# Side-chain replacements in a minibinder against a DUF86 domain protein

The target was a bacterial DUF86 domain-containing protein.

Target sequence: MGIPSETMWTMTGDSKSAMQAKLTTMLRHLDELEKRLPAAVEAYLGDRDRQLAVERLCQLVVECAIDANALLLSALGEPPPQSAREGFEGVERNGVLDPSLSHLFRFTLVSFRHRLVHDYERLDNRIVHRTARRLLEAGRQYVAAVSAFLSRQV

Starting binder sequence: NLTPAEDEREFQRAVLAQNARYLRRKAKLRPPGIERQANEAVDATMAAFDAGEITFEQAIDRFWEVLKLLQ

Predicted complex (target, then binder):
Amino acid sequence: MGIPSETMWTMTGDSKSAMQAKLTTMLRHLDELEKRLPAAVEAYLGDRDRQLAVERLCQLVVECAIDANALLLSALGEPPPQSAREGFEGVERNGVLDPSLSHLFRFTLVSFRHRLVHDYERLDNRIVHRTARRLLEAGRQYVAAVSAFLSRQV
Amino acid sequence: NLTPAEDEREFQRAVLAQNARYLRRKAKLRPPGIERQANEAVDATMAAFDAGEITFEQAIDRFWEVLKLLQ
């Protein structure tokens, strides 16, 4: 009378390698972002070269997370997400991200990336600085959470 | 000095205000009926958030719907 286990999930070597490569790229961008993002907002407001670099790095960090979500959901047998926000919802649903970290990405950082791409001439640099500091912390937490999830997979 | 919760609310409000400004700029590029509809939705969303009637997440969701209207 038993129902066989319907799911034995394992990640292929190619999928795990692709995930690890994306996380490595994301960490590289996070390291560069940390180097360029001054703690004091006043140092950021007076430095246009730094503003441009930080804006690009923030875009790249969020895009790495979006790409990693799609790879992870594919490895989990799910259809491709139809939006960046849906990707984060999916990895949260699968126990990869806690709700707090997922909510920050879904509601703050995805919309931030949208403005970096589509409204770059009208960015409020004080808000960019503060959001970038949140992204730096959240991005490292994201890499840690996904790495931990991957290490538990066979 | 703000508590962590007060600081988070201030940050969320600033993010919503930045999104509202962006949406109003996009709305100006649309026909007057669409512009009016978008601006009314933005104004209503900010008012509801400020009144504590909706969450930050609900406000962001409403702003994504406004963006769809403007595409």

All structures and outcomes here were computed by structure prediction, and none was measured in an assay.

1. The binder bearing R21→N/Y22→T/W64→N was predicted to fall far short of the starting design, and it had no reliable docked position. In binder helix 1, R21 had only grazed target D124, whereas Y22 had hydrogen-bonded to target H114 and packed against it and D119. W64, in helix 3, had rested on target R85, S111 and H114. Exchanging both aromatic rings for small polar groups probably removed useful packing surface, although the three effects could not be separated. The starting design remained the current lead.

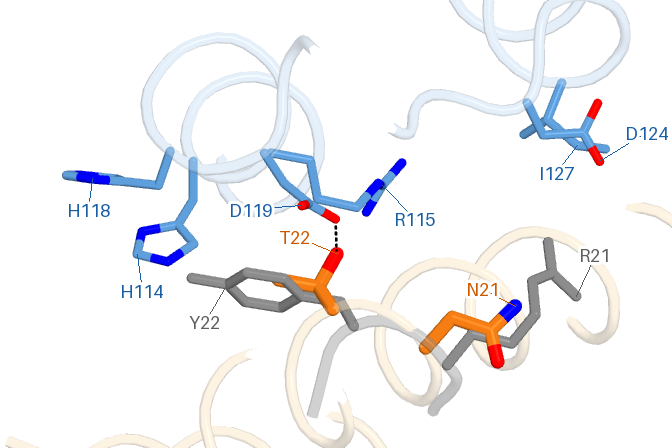
Y22→T and R21→N near target H114, R115, D119 and D124, with old side chains in gray, new ones in orange and target residues in blue. Dashes in these pictures mark polar contacts in a single prediction; the text counts only contacts that most of the models share.

2. F63→Q amounted to a downgrade in predicted binding. Neither side chain at this helix 3 position touched the target consistently, yet binder E57 lost its packing against target H103. The phenylalanine may have supported the binder's own fold in a way that polar glutamine could not. The lead was unchanged.

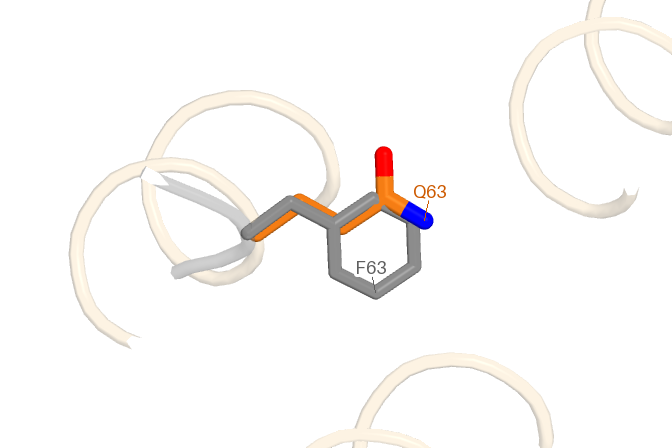
F63→Q, with no target residue near enough to be drawn.

3. The predicted effect of Y22→H/F56→L was much weaker binding, with no dependable model of the complex. Histidine offered a smaller ring in place of the tyrosine that met target H114 and D119. Leucine kept position 56 in helix 3 hydrophobic but lacked the aromatic face that had lain against target F107. Either replacement might have been responsible, and neither was kept.

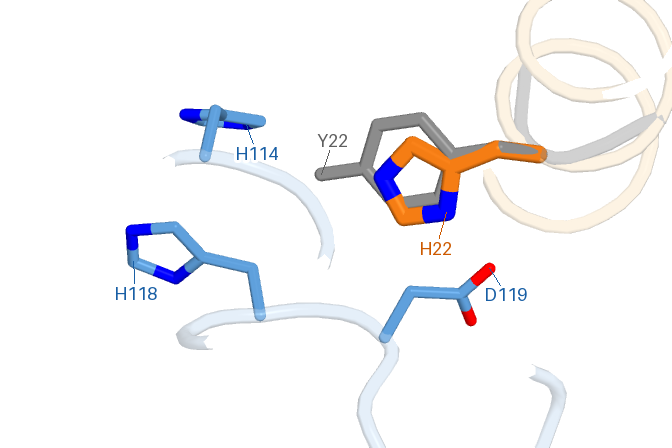
Y22→H beside target H114, H118 and D119, with the variant overlaid on the earlier design's pose.

4. The variant carrying E57→Q performed far below the current lead in the prediction and could not be placed with confidence. Binder E57, in helix 3, had packed against target H103 and F107. Glutamine is almost the same size but neutral, so the negative charge may have mattered on this arginine-rich target surface. The packing contacts alone did not explain so large a loss. Glutamate was retained.

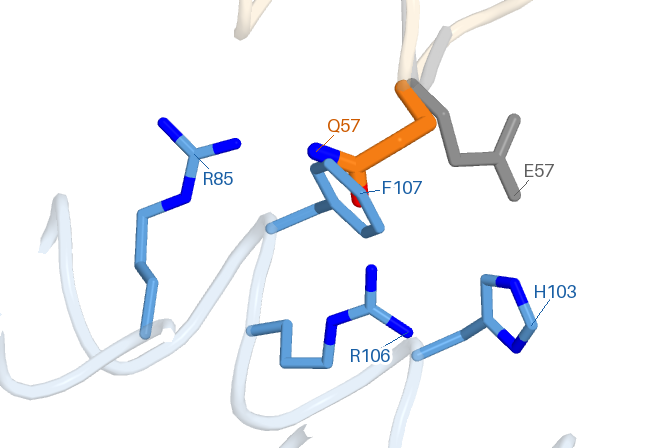
E57→Q near target R85, H103, R106 and F107, superimposed on the earlier design's pose.

5. E8→T/R25→Q/L67→F counted as a severe downgrade to modelled binding, leaving the docking uncertain. In helix 1, binder E8 had formed a salt bridge with target R134, and R25 another with target D119. Neutral threonine and glutamine could sustain neither. Phenylalanine also added bulk in helix 3 where L67 had met target H114. The lost charge pairs were a plausible but untested cause, and the variant was dropped.

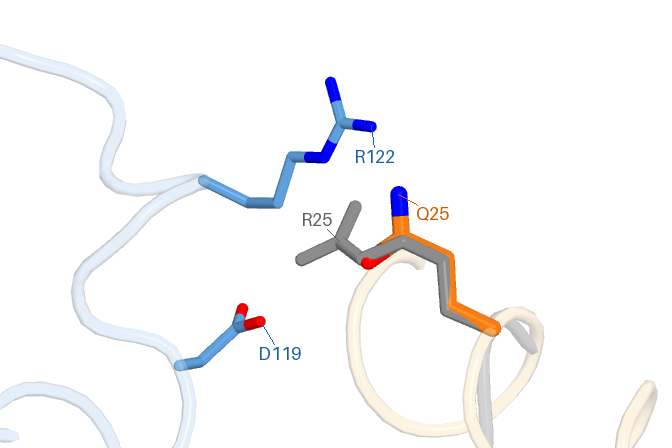
R25→Q with target D119 and R122, shown on the earlier design's pose.

6. The expected result of N19→W/D61→S was a sharp weakening of binding, and no convincing binding mode emerged. Binder N19, in helix 1, had hydrogen-bonded to target R115 and packed against it. Tryptophan is far larger and has no carbonyl in its side chain to accept such a bond. In helix 3, serine removed the charge with which D61 had paired with target R85. Both replacements were discarded, their separate costs unknown.

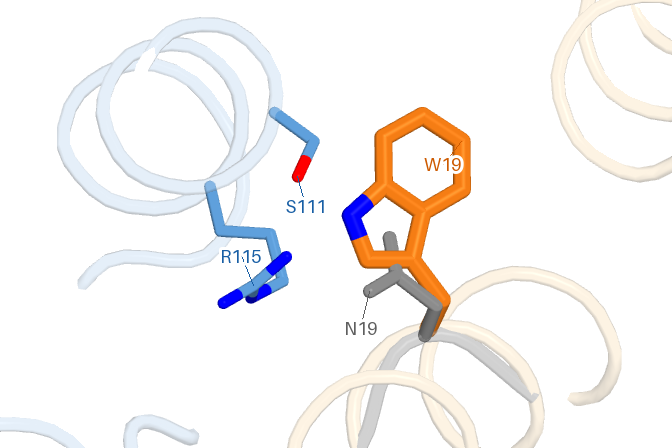
N19→W next to target S111 and R115, laid over the earlier design's pose.

7. The binder bearing R25→K was computed to underperform the current lead by a wide margin, without a trustworthy placement on the target. Binder R25 had paired with target D119 while packing against target R122, despite their like charges. Lysine preserved the positive charge, so charge alone appeared insufficient. Arginine's flat guanidinium group can donate hydrogen bonds to a carboxylate while stacking on another arginine, which may have suited this target loop. R25 stayed.

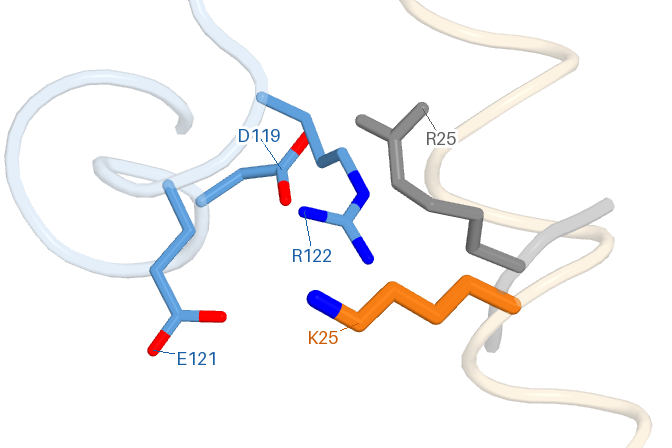
R25→K beside target D119, E121 and R122.

8. Q18→K/D61→S was a major downgrade in predicted binding and gave no settled complex. Binder Q18, in helix 1, had hydrogen-bonded to the backbone of target D124 and packed against target R115 and I127. Lysine would bring a positive charge close to R115. However, D61→S again removed the salt bridge to target R85, so the loss could not be assigned to lysine. The lead did not change.

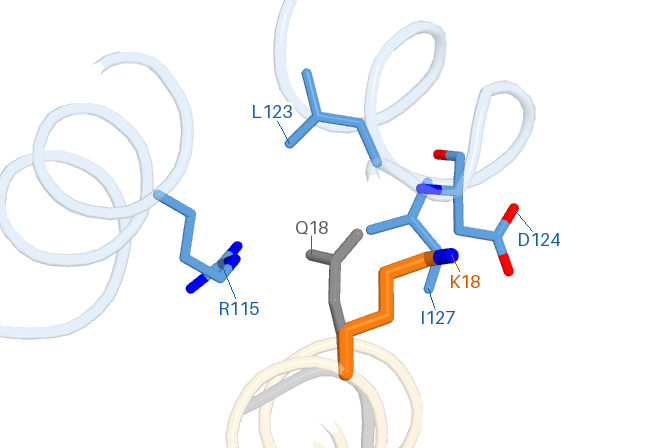
Q18→K among target R115, L123, D124 and I127, placed on the earlier design's pose.

9. The computed consequence of D7→N was far weaker binding, with the binder's position left unresolved. Near the start of helix 1, D7 had engaged target R130 through a salt bridge and a hydrogen bond involving the backbone. Asparagine retains roughly the shape of aspartate without its charge. Because this replacement was made alone, it pointed to the charge pair as an important anchor. D7 was kept.

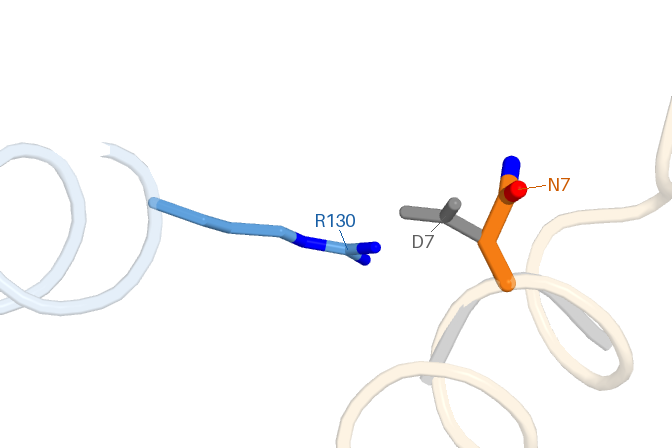
D7→N facing target R130, overlaid on the earlier design's pose.

10. The variant with E8→R/Q18→R ranked far below the current lead in modelled binding and lacked a credible docked structure. The first replacement turned the partner of target R134 into a like charge. The second put a long cation where glutamine had fitted between target R115, I127 and the D124 backbone. Repulsion from the target's arginines was a reasonable inference at either site. Neither replacement was carried forward.

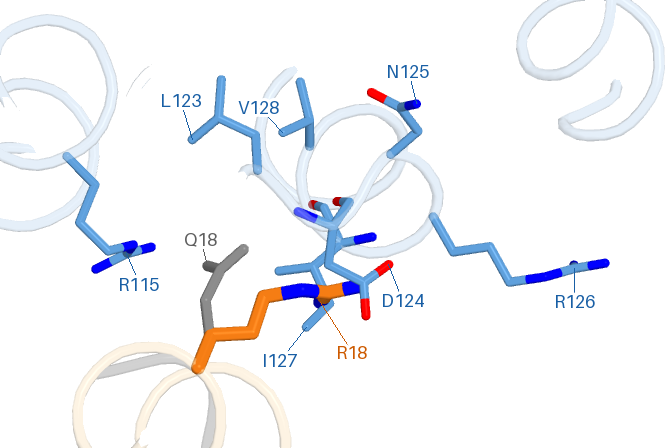
Q18→R near target R115, L123, D124 and I127, superimposed on the earlier design's pose.

11. E8→Y/E10→D represented a steep downgrade to computed binding, and the prediction did not settle on an arrangement. Tyrosine could not reproduce the salt bridge between binder E8 and target R134. Binder E10 had made no persistent target contact, but aspartate favors helices less than glutamate does and might have loosened helix 1. The variant was set aside.

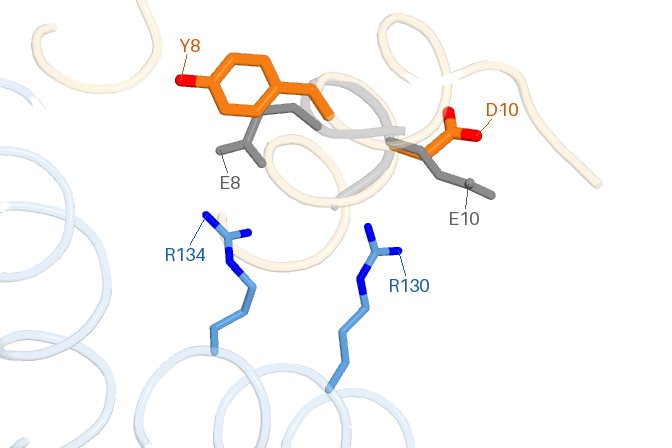
E8→Y and E10→D with target R130 and R134, shown on the earlier design's pose.

12. The predicted effect of D7→A/V15→I was that binding became much weaker, with no well-defined complex. Alanine removed the carboxylate that had paired with target R130. Isoleucine modestly enlarged binder V15, a helix 1 residue that had only brushed target R115. Given the result for D7→N, the missing charge could have accounted for the loss, so little was learned about position 15. The starting design remained in place.

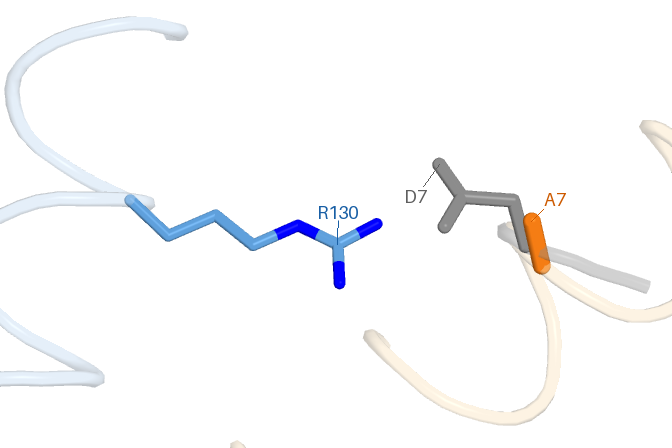
D7→A opposite target R130, laid over the earlier design's pose.

13. The binder bearing V42→T/I60→V was predicted to outperform the current lead. Position 42, in binder helix 2, had no lasting target contact as either valine or threonine. In helix 3, valine packed against target F107 as isoleucine had, retaining a branched hydrophobic side chain with one carbon fewer. These contacts did not explain the gain, and neither replacement could be credited alone. This variant became the current lead.

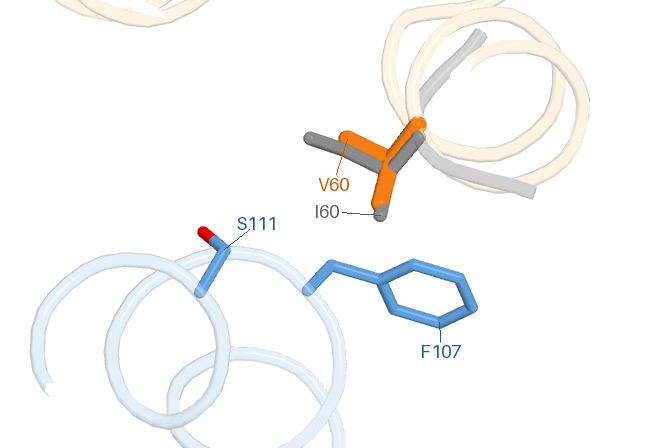
I60→V beside target F107 and S111.

14. E8→A/Y22→W/E57→I was a heavy downgrade in expected binding, and its docking was unreliable. In the current lead, binder E8 still paired with target R134, while E57 hydrogen-bonded to target H103 and packed against it and F107. Nonpolar replacements could make neither polar interaction. Tryptophan also placed a larger ring where Y22 had met target H114, H118 and D119. Any of these changes might have contributed, and none was adopted.

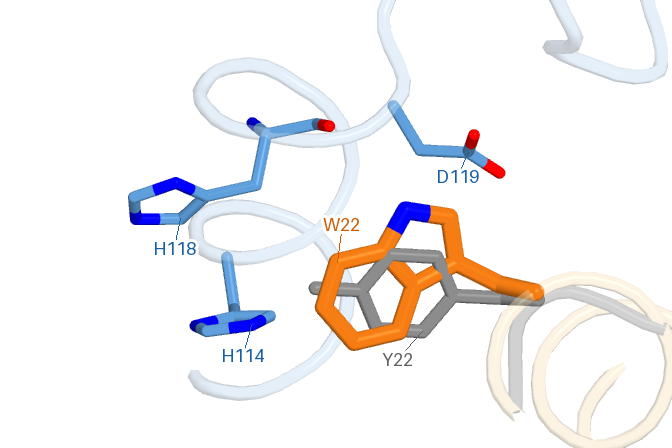
Y22→W near target H114, H118 and D119, placed on the earlier design's pose.

15. The predicted effect of V15→F was stronger binding. Binder V15 had scarcely reached target R115 and I127, whereas phenylalanine packed against target T108, S111, F112 and R115. Binder Q18 also gained packing against target D124, and N19 gained a hydrogen bond to target S111. In exchange, binder F11 lost contact with target T131, and W64 with target R85. The ring apparently filled space that valine had left empty, including surface beside an aromatic partner. This single replacement was added to the current lead.

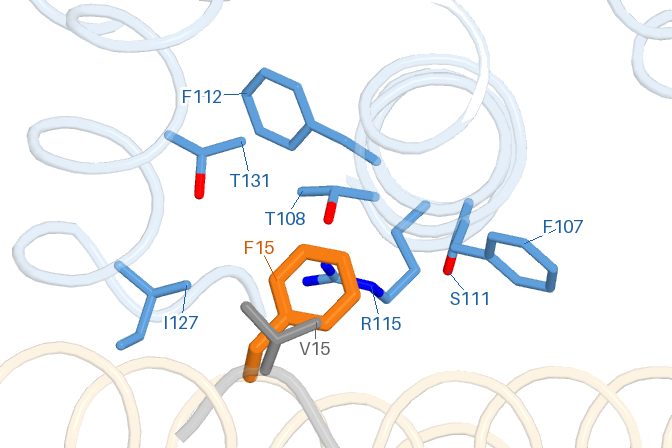
V15→F among target T108, S111, F112, R115 and I127.

16. The variant bearing F11→N/A14→S was modelled as far inferior to the current lead and found no assured position on the target. In helix 1, binder F11 had packed against target T108, R130 and R134, and A14 against target I127. Asparagine offered much less surface to lie along the arginine side chains, while serine put a hydroxyl beside a hydrocarbon. Together they probably eroded a nonpolar contact patch. Both were rejected.

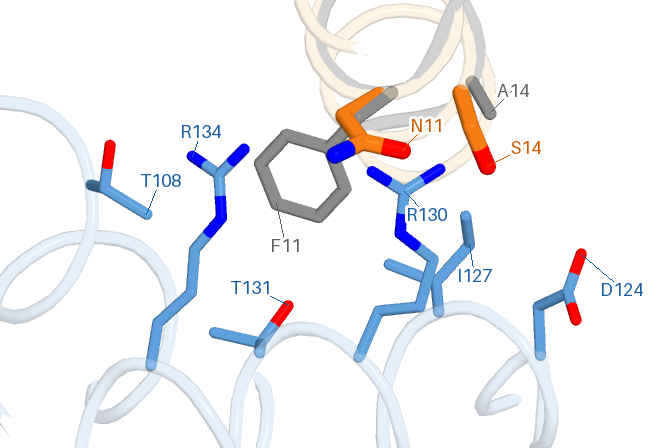
F11→N and A14→S near target T108, I127, R130 and R134, overlaid on the earlier design's pose.

17. Y22→G/Q37→E/V60→I was an upgrade to predicted binding. Glycine gave up the tyrosine's hydrogen bond and packing around target H114, and only skimmed target R115 and D119. Position 37, in helix 2, made no sustained target contact before or after. The restored I60 packed against target F107, as valine had. Binder W64 regained target R85, while F15 lost its packing against target R115 and Q18 its packing against target D124. The contacts gave no clear reason for the gain, and no replacement was isolated. Y22 was nevertheless dispensable in this setting, so the earlier losses involving it may have come from the accompanying replacements. The variant became the current lead.

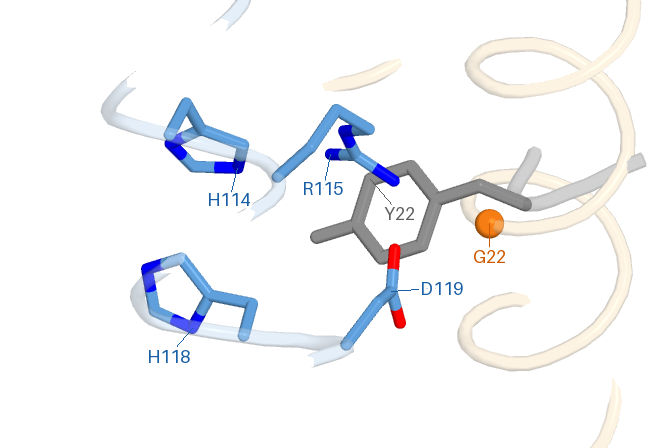
Y22→G beside target H114, R115, H118 and D119.

The design from variant 17 was the best overall, with a confidently modelled interface and far better predicted binding than the start. It carried V15→F/Y22→G/Q37→E/V42→T, position 60 having returned to isoleucine.

Final binder sequence: NLTPAEDEREFQRAFLAQNARGLRRKAKLRPPGIEREANEATDATMAAFDAGEITFEQAIDRFWEVLKLLQ

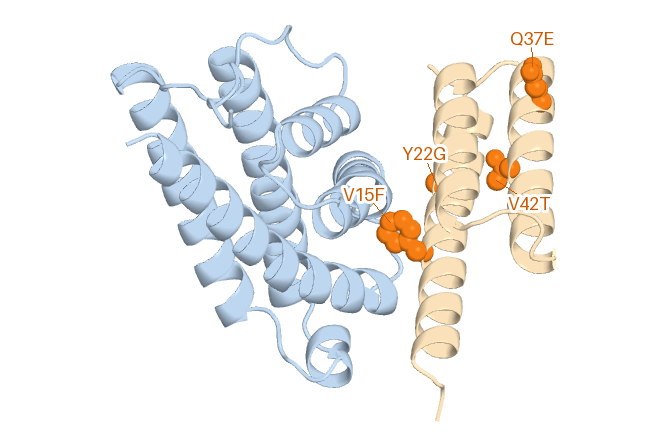
The whole final complex, with the target in pale blue, the binder in pale orange and side chains that differ from the start as orange spheres.

For this target, the predictions favored a nonpolar center flanked by charge pairs. In binder helix 1, F11 and A14 covered the surface around target T108 and I127, and a large aromatic at position 15 reached target F112. Polar Q18 and N19 hydrogen-bonded to the target's D124 backbone and S111. In helix 3, F56 and either isoleucine or valine at position 60 met target F107, while W64 and L67 lay against target H114. Position 22 did not require a ring.

Around this center, the predictions favored acidic binder residues at 7, 8 and 61, opposite target R130, R134 and R85, along with glutamate at 57 by target H103 and arginine at 25 by target D119. Single replacements supported D7, R25, E57, F15 and the noncontacting F63, while the evidence elsewhere came from combined variants. The predictions argued against neutralizing the interface acids, adding positive charge near the target's arginines, making F11 or F63 polar, or treating lysine as equivalent to R25.